Minibinder mutations against a Plasmodiidae CS domain-containing protein

The site on this CS domain-containing protein from Plasmodiidae posed a mixed chemical problem: a binder had to cover aromatic rings spread over a helix and long loops while accommodating the charged and polar groups among them. Every structure and outcome here was computed, and none was measured.

Target sequence: MGDIYTKRHKYVNNGVVIYEWEQSIDEINIFINMNSRVVSKKDLDIDIKSKRIRIGLKGMESFLEGELSGLIDEGCSYWFIEDNNLHILLTKVRKAETWSSVFKGHKCINAIDEDNTKKKILLERFQNEYPTFDFSSAAFNGQVPDARTFMGGVKY

Starting binder: SVMMLVELGEIVYQGYLKSEEGKKYNPKQQLEVFSDILYNFLLRFFSKEKVDEVVRIFRERNQ

The predicted pose of the binder on its target:
Amino acid sequence: MGDIYTKRHKYVNNGVVIYEWEQSIDEINIFINMNSRVVSKKDLDIDIKSKRIRIGLKGMESFLEGELSGLIDEGCSYWFIEDNNLHILLTKVRKAETWSSVFKGHKCINAIDEDNTKKKILLERFQNEYPTFDFSSAAFNGQVPDARTFMGGVKY
Amino acid sequence: SVMMLVELGEIVYQGYLKSEEGKKYNPKQQLEVFSDILYNFLLRFFSKEKVDEVVRIFRERNQ
Repeated sequence: MGDIYTKRHKYVNNGVVIYEWEQSIDEINIFINMNSRVVSKKDLDIDIKSKRIRIGLKGMESFLEGELSGLIDEGCSYWFIEDNNLHILLTKVRKAETWSSVFKGHKCINAIDEDNTKKKILLERFQNEYPTFDFSSAAFNGQVPDARTFMGGVKY
Repeated sequence: SVMMLVELGEIVYQGYLKSEEGKKYNPKQQLEVFSDILYNFLLRFFSKEKVDEVVRIFRERNQ
């Protein structure tokens, strides 16, 4: 489904990957490797609110916290840990909105990655609206319109 | 712009051609059927003049 536009982005601070993330028409997915911290316990202290999240260990200062780039539905957002990798799923309120970063203030993805992400989300919208069509090899030749507002906009 | 709509129509057209519904037709029929679908759909959002131009260019580029 437009696989040439799919990429897991990395947020790096001081040469260290802090988290990886990707987005779809309706979700932000964040991946945090917890192996250096070791523990598979339920000692995580994670707070997910509509415009901000906080991630840390219980009894310690948060290691990742801030205002999100967009609005999420906290009731449909959740987290889990698997094989010492923390996965946070944030459900977008504004479907088809392209986020340039997970948090306000974090370095935005570069222009090429942002353009490819916009193309991916527009193809996802096409696939939702034409479920029996096959967009797996689709490729755009240039810039694309905003997936959220184009042609009457998303209905969800 | 007109050319952006043509190119987006071509993306959707390629998805149609790979679908089971599209595969039922020969190439000439595929273009005619989809051109009608595209025309009627675009009229919901754009002026007749713009839609006429988009569909004309779409047909020329895909035949």

The binder had 63 residues, and every residue numbered above 120 belongs to the target. Each design was made from the best one so far, called the reference.

The first design carried V12M+F41Y. On the binder's first helix, V12 had touched target F126, Y130 and F133; on its third, F41 had touched M151. The variant seemed, in prediction, to bind more strongly and became the reference. M12 kept F126 and Y130, binder F34 picked up F133, and Y41 added Y130 and a hydrogen bond to E129. The new hydroxyl or methionine's longer reach may have helped.

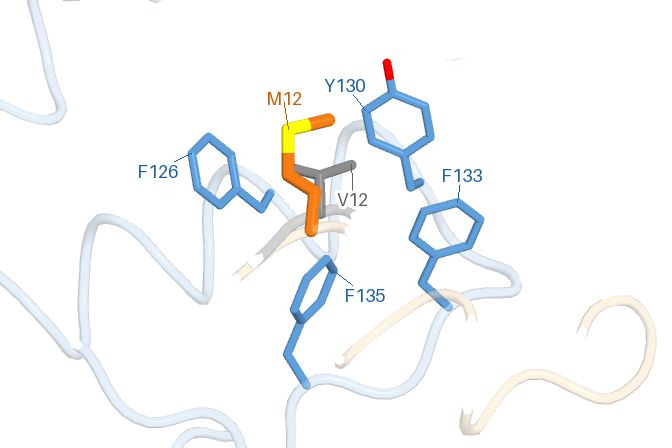
V12M, with the old side chain gray, the new one orange, and target F126, Y130, F133 and F135 blue. These views use one predicted model apiece and draw its polar contacts as dashes; the discussion ignores those that don't recur across predictions.

I11V+M12Y changed neighbors that had packed against F135, A139 and F140 (I11) and F126 and Y130 (M12). Predicted binding was tentatively unchanged, so the reference stayed. V11 touched F126 and F140, Y12 added F135, and Y41 lost its hydrogen bond. The larger ring perhaps compensated for the smaller valine.

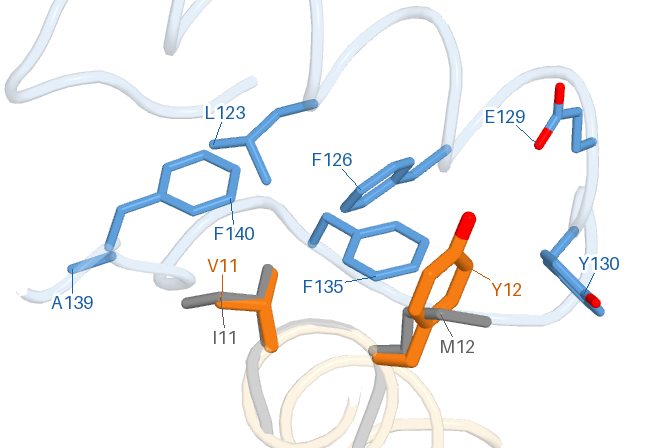
I11V+M12Y among target F126, Y130, F135 and F140.

In L8I+Y13R, L8 had contacted F126, F140, P145 and F150, while Y13 had no lasting contact. Together the mutations improved predicted binding, and both were carried forward. I8 kept all but F140, and R13 also stayed off the target. Isoleucine's branching may have fitted better, though the contacts did not explain the gain.

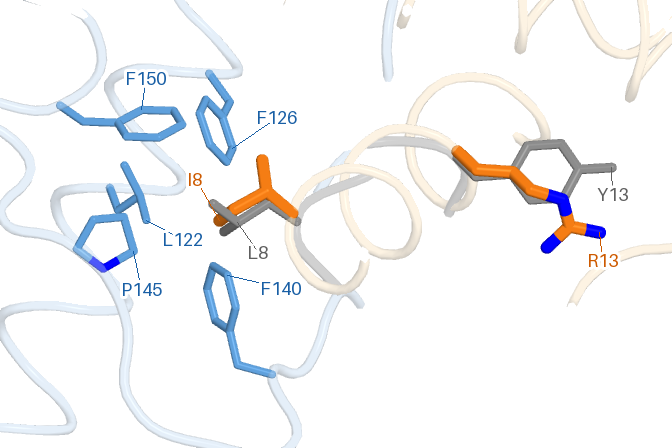
L8I+Y13R with target F126, F140, P145 and F150.

I8L+R44K replaced I8, which lay against F126, P145 and F150, and third-helix R44, which grazed M151. Compared with the reference, this binder showed a large loss of predicted affinity. L8 lacked the P145 contact and K44 found no steady partner, suggesting looser packing at either position.

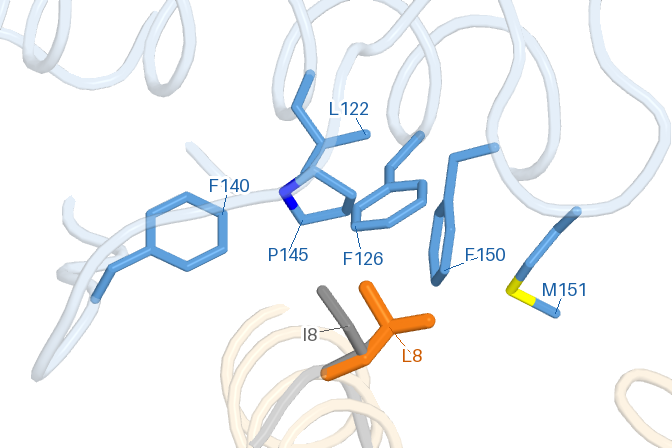
I8L beside target F126, P145 and F150.

Y16F+R59K altered first-helix Y16, which rested on F133, and fourth-helix R59, outside the interface. In the model, the binder appeared no better or worse, and neither mutation was kept. F16 still met F133, so the hydroxyl was probably dispensable.

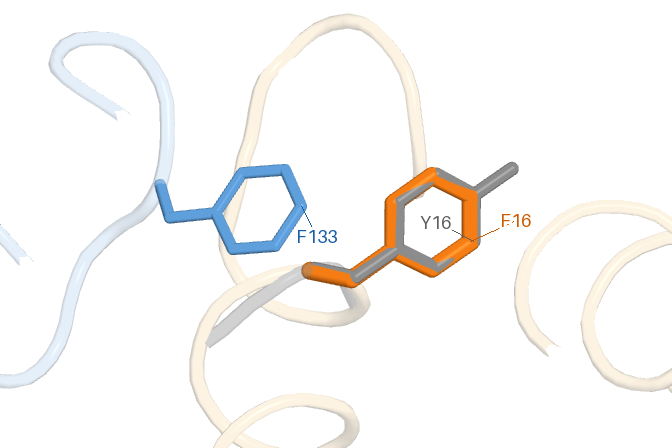
Y16F beside target F133.

I8W+Y41W enlarged I8, next to F126, P145 and F150, and Y41, next to E129, Y130 and M151. The variant was predicted to bind far less strongly than the reference. W8 traded P145 for M151, while W41 touched Y130 and F133 without bonding to E129. The bulky indoles may have distorted the fit.

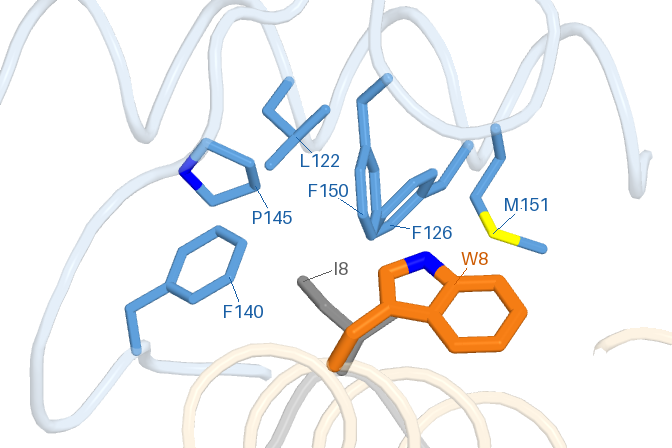
I8W among target F126, P145, F150 and M151.

In K18Y+F45T, first-helix K18 had lain against D134 and hydrogen-bonded to S137, and third-helix F45 had covered M151 and G152. Computed binding was tentatively reduced. Y18 retained only D134 and T45 only M151, so the missing hydrogen bond or the reduced hydrophobic cover could have been responsible.

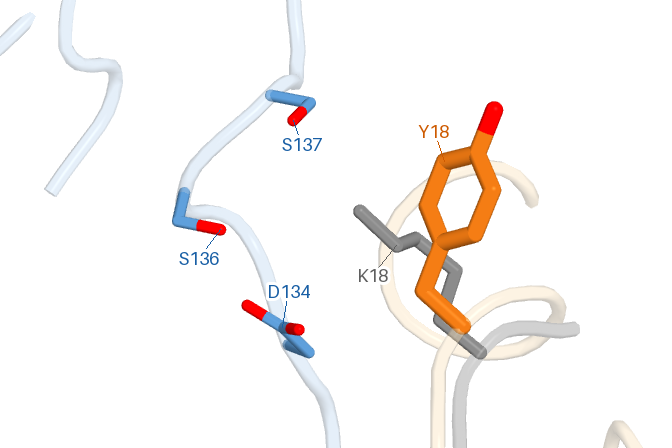
K18Y near target D134, S136 and S137.

M4F+F34W replaced first-helix M4, which touched P145, and third-helix F34, which touched F133. The pair greatly impaired modelled binding. F4 added F140, V144 and F150, and W34 kept F133, but I8 lost P145 and Y41 lost E129 and Y130. Extra bulk apparently made new contacts at the expense of existing ones.

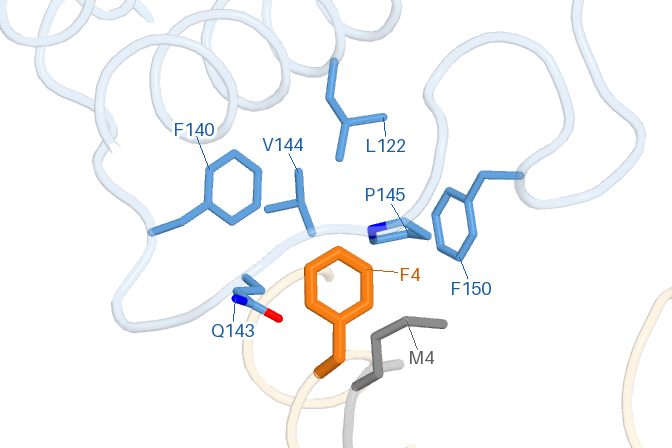
M4F among target F140, V144, P145 and F150.

I8L+M12E changed two residues bordering F126, with I8 also on P145 and F150 and M12 on Y130. Relative to the reference, predicted affinity fell sharply. No reliable bound arrangement emerged, leaving no contacts to interpret, but burying a carboxylate among aromatic rings was plausibly costly.

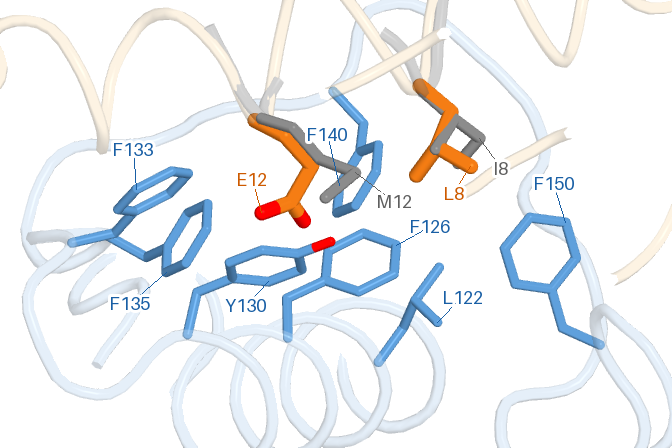
I8L+M12E laid onto the earlier design's pose, with target F126, Y130 and F150.

In I11L+K18S, I11 had contacted F135 and F140, and K18 had engaged D134 and S137. The model appeared to leave this binder much worse at binding. L11 kept F140 but exchanged F135 for L123 and F126, and S18 lost the S137 bond. Altered branching or serine's short reach may have mattered.

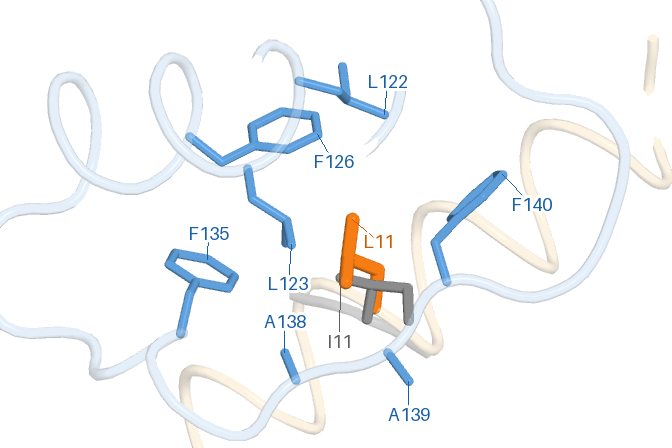
I11L among target L123, F126, F135 and F140.

I8L+M12R again replaced the residues covering F126, Y130, P145 and F150. The variant seemed, computationally, to bind far more weakly than the reference and could not be placed reliably. Either charge probably suited this aromatic patch poorly, although I8L accompanied both.

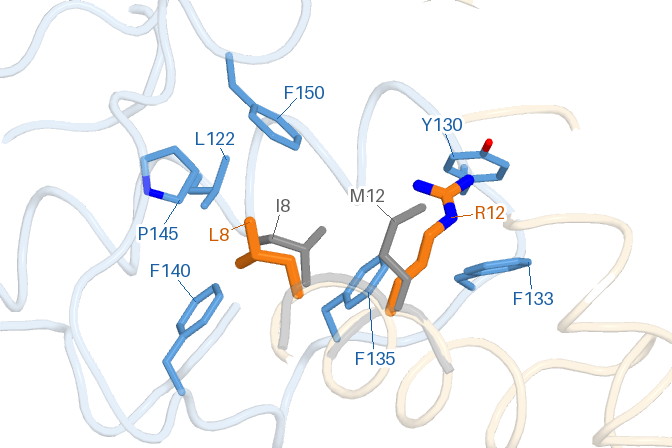
I8L+M12R laid onto the earlier design's pose, with target Y130, F133, F135 and F150.

L42R+F46Y changed third-helix L42, which brushed M151, and loop residue F46, which packed against it. Predicted binding was, tentatively, much reduced. Y46 kept M151, while R42 formed a salt bridge with E129 and hydrogen bonds to the M151 and G153 backbone, but approached R125. Repulsion and the cost of desolvating arginine may have outweighed those bonds.

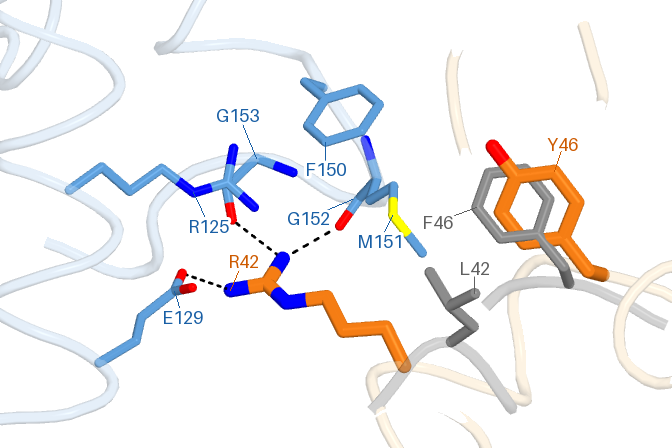
L42R+F46Y, the old binder laid onto the new pose, with target R125, E129, M151 and G153.

In M12Q+L42I, M12 had rested on F126 and Y130, and L42 had scarcely reached M151. The mutations severely impaired computed binding. Q12 kept the same partners and I42 packed against M151, so lost contacts were no explanation. A polar amide may have been unfavorable between the rings.

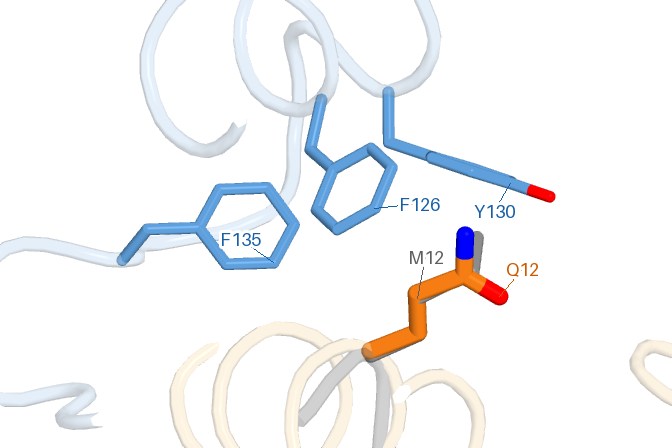
M12Q with target F126, Y130 and F135.

Y16M+K18Q replaced the ring on F133 and the lysine at D134 and S137. Against the reference, the binder showed a loss of predicted affinity. Both new residues kept those contacts, but F34 lost F133 and Y41 lost E129 and Y130. Removing the ring, or the charge near D134, perhaps shifted the binder.

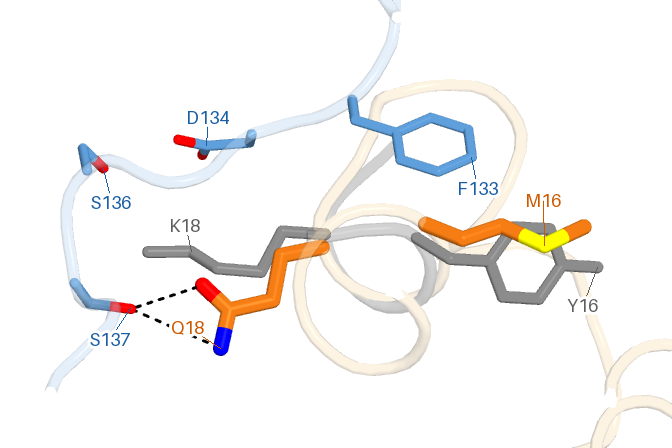
Y16M+K18Q near target F133, D134 and S137.

M4F+Y41K changed M4, on P145, and Y41, on E129, Y130 and M151. In the model, the binder appeared worse at binding. F4 added V144 and F150; K41 kept M151 and formed a salt bridge with E129 but lost Y130. The ion pair may not have made up for tyrosine's ring.

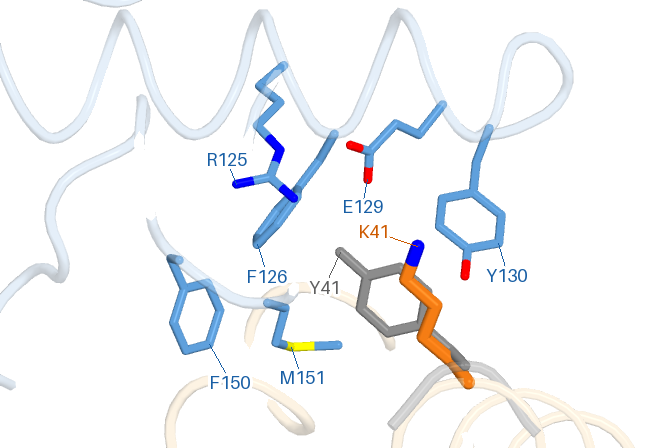
Y41K beside target E129, Y130 and M151.

Y16W+K18H revisited the residues touching F133, D134 and S137. The variant was expected to bind much less strongly than the reference. W16 kept F133 and H18 only D134, while F34 lost F133 and Y41 lost E129 and Y130. A poorer fit along this target loop possibly unseated the binder's third helix.

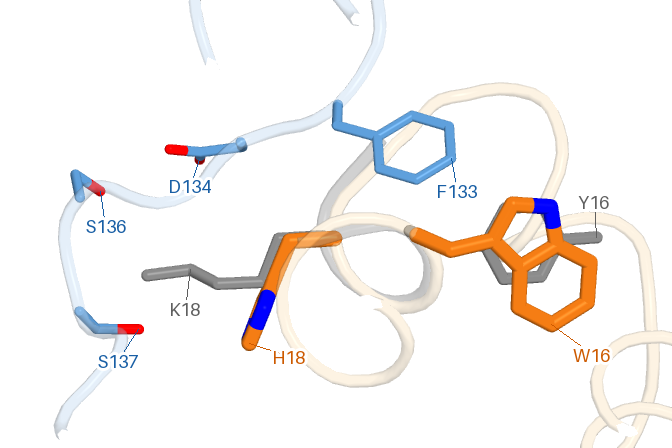
Y16W+K18H near target F133, D134 and S137.

In I8L+Q14E, I8 had met F126, P145 and F150, and first-helix Q14 had skimmed D134, A138 and A139. Modelled binding was, tentatively, greatly reduced. L8 kept its partners and added F140, and E14 stayed peripheral, so the contacts left the drop unexplained. Leucine's shape or an acid near D134 might have contributed.

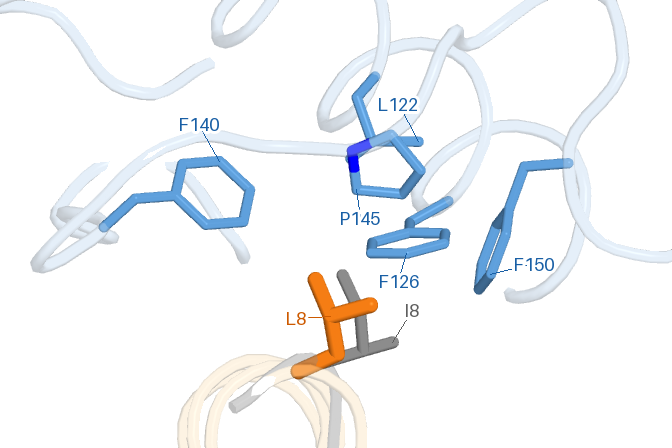
I8L among target F126, F140, P145 and F150.

I8L+Y16F altered I8, on F126, P145 and F150, and Y16, on F133. The pair strongly impaired predicted binding. L8 lost P145, while F16 kept F133. Because Y16F had been tolerated alongside R59K, leucine was the likelier cause.

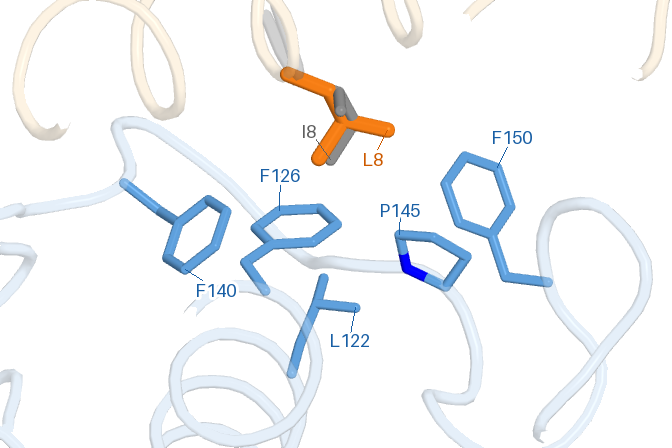
I8L with target F126, P145 and F150.

The best design overall was the third, V12M+F41Y+L8I+Y13R, which had a confidently modelled interface and was predicted to bind far better than the start.

Final binder: SVMMLVEIGEIMRQGYLKSEEGKKYNPKQQLEVFSDILYNYLLRFFSKEKVDEVVRIFRERNQ

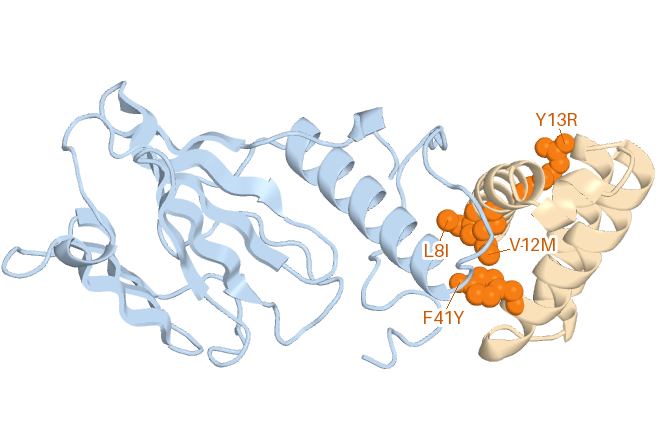
The final complex, with the target pale blue, the binder pale orange, and the side chains changed from the start as orange spheres.

The predictions favored a first helix that met the target's aromatic patch with medium-sized hydrophobic side chains: I8 on F126, P145 and F150, I11 on F135 and F140, and M12 on F126 and Y130. Further along, they favored tyrosine or phenylalanine at 16 against F133 and lysine at 18 beside D134 and S137, with the unvaried G15 bonding backbone to backbone with D134. On the third helix, Y41 combined ring packing with a hydrogen bond to E129, while F34 covered F133 and F45 covered M151.

Disfavored designs carried leucine at 8, a charge or amide at 12, arginine at 42 near target R125, phenylalanine at 4, or tryptophan at 8, 16, 34 or 41. Because mutations always came in pairs, each single-position preference remained an inference.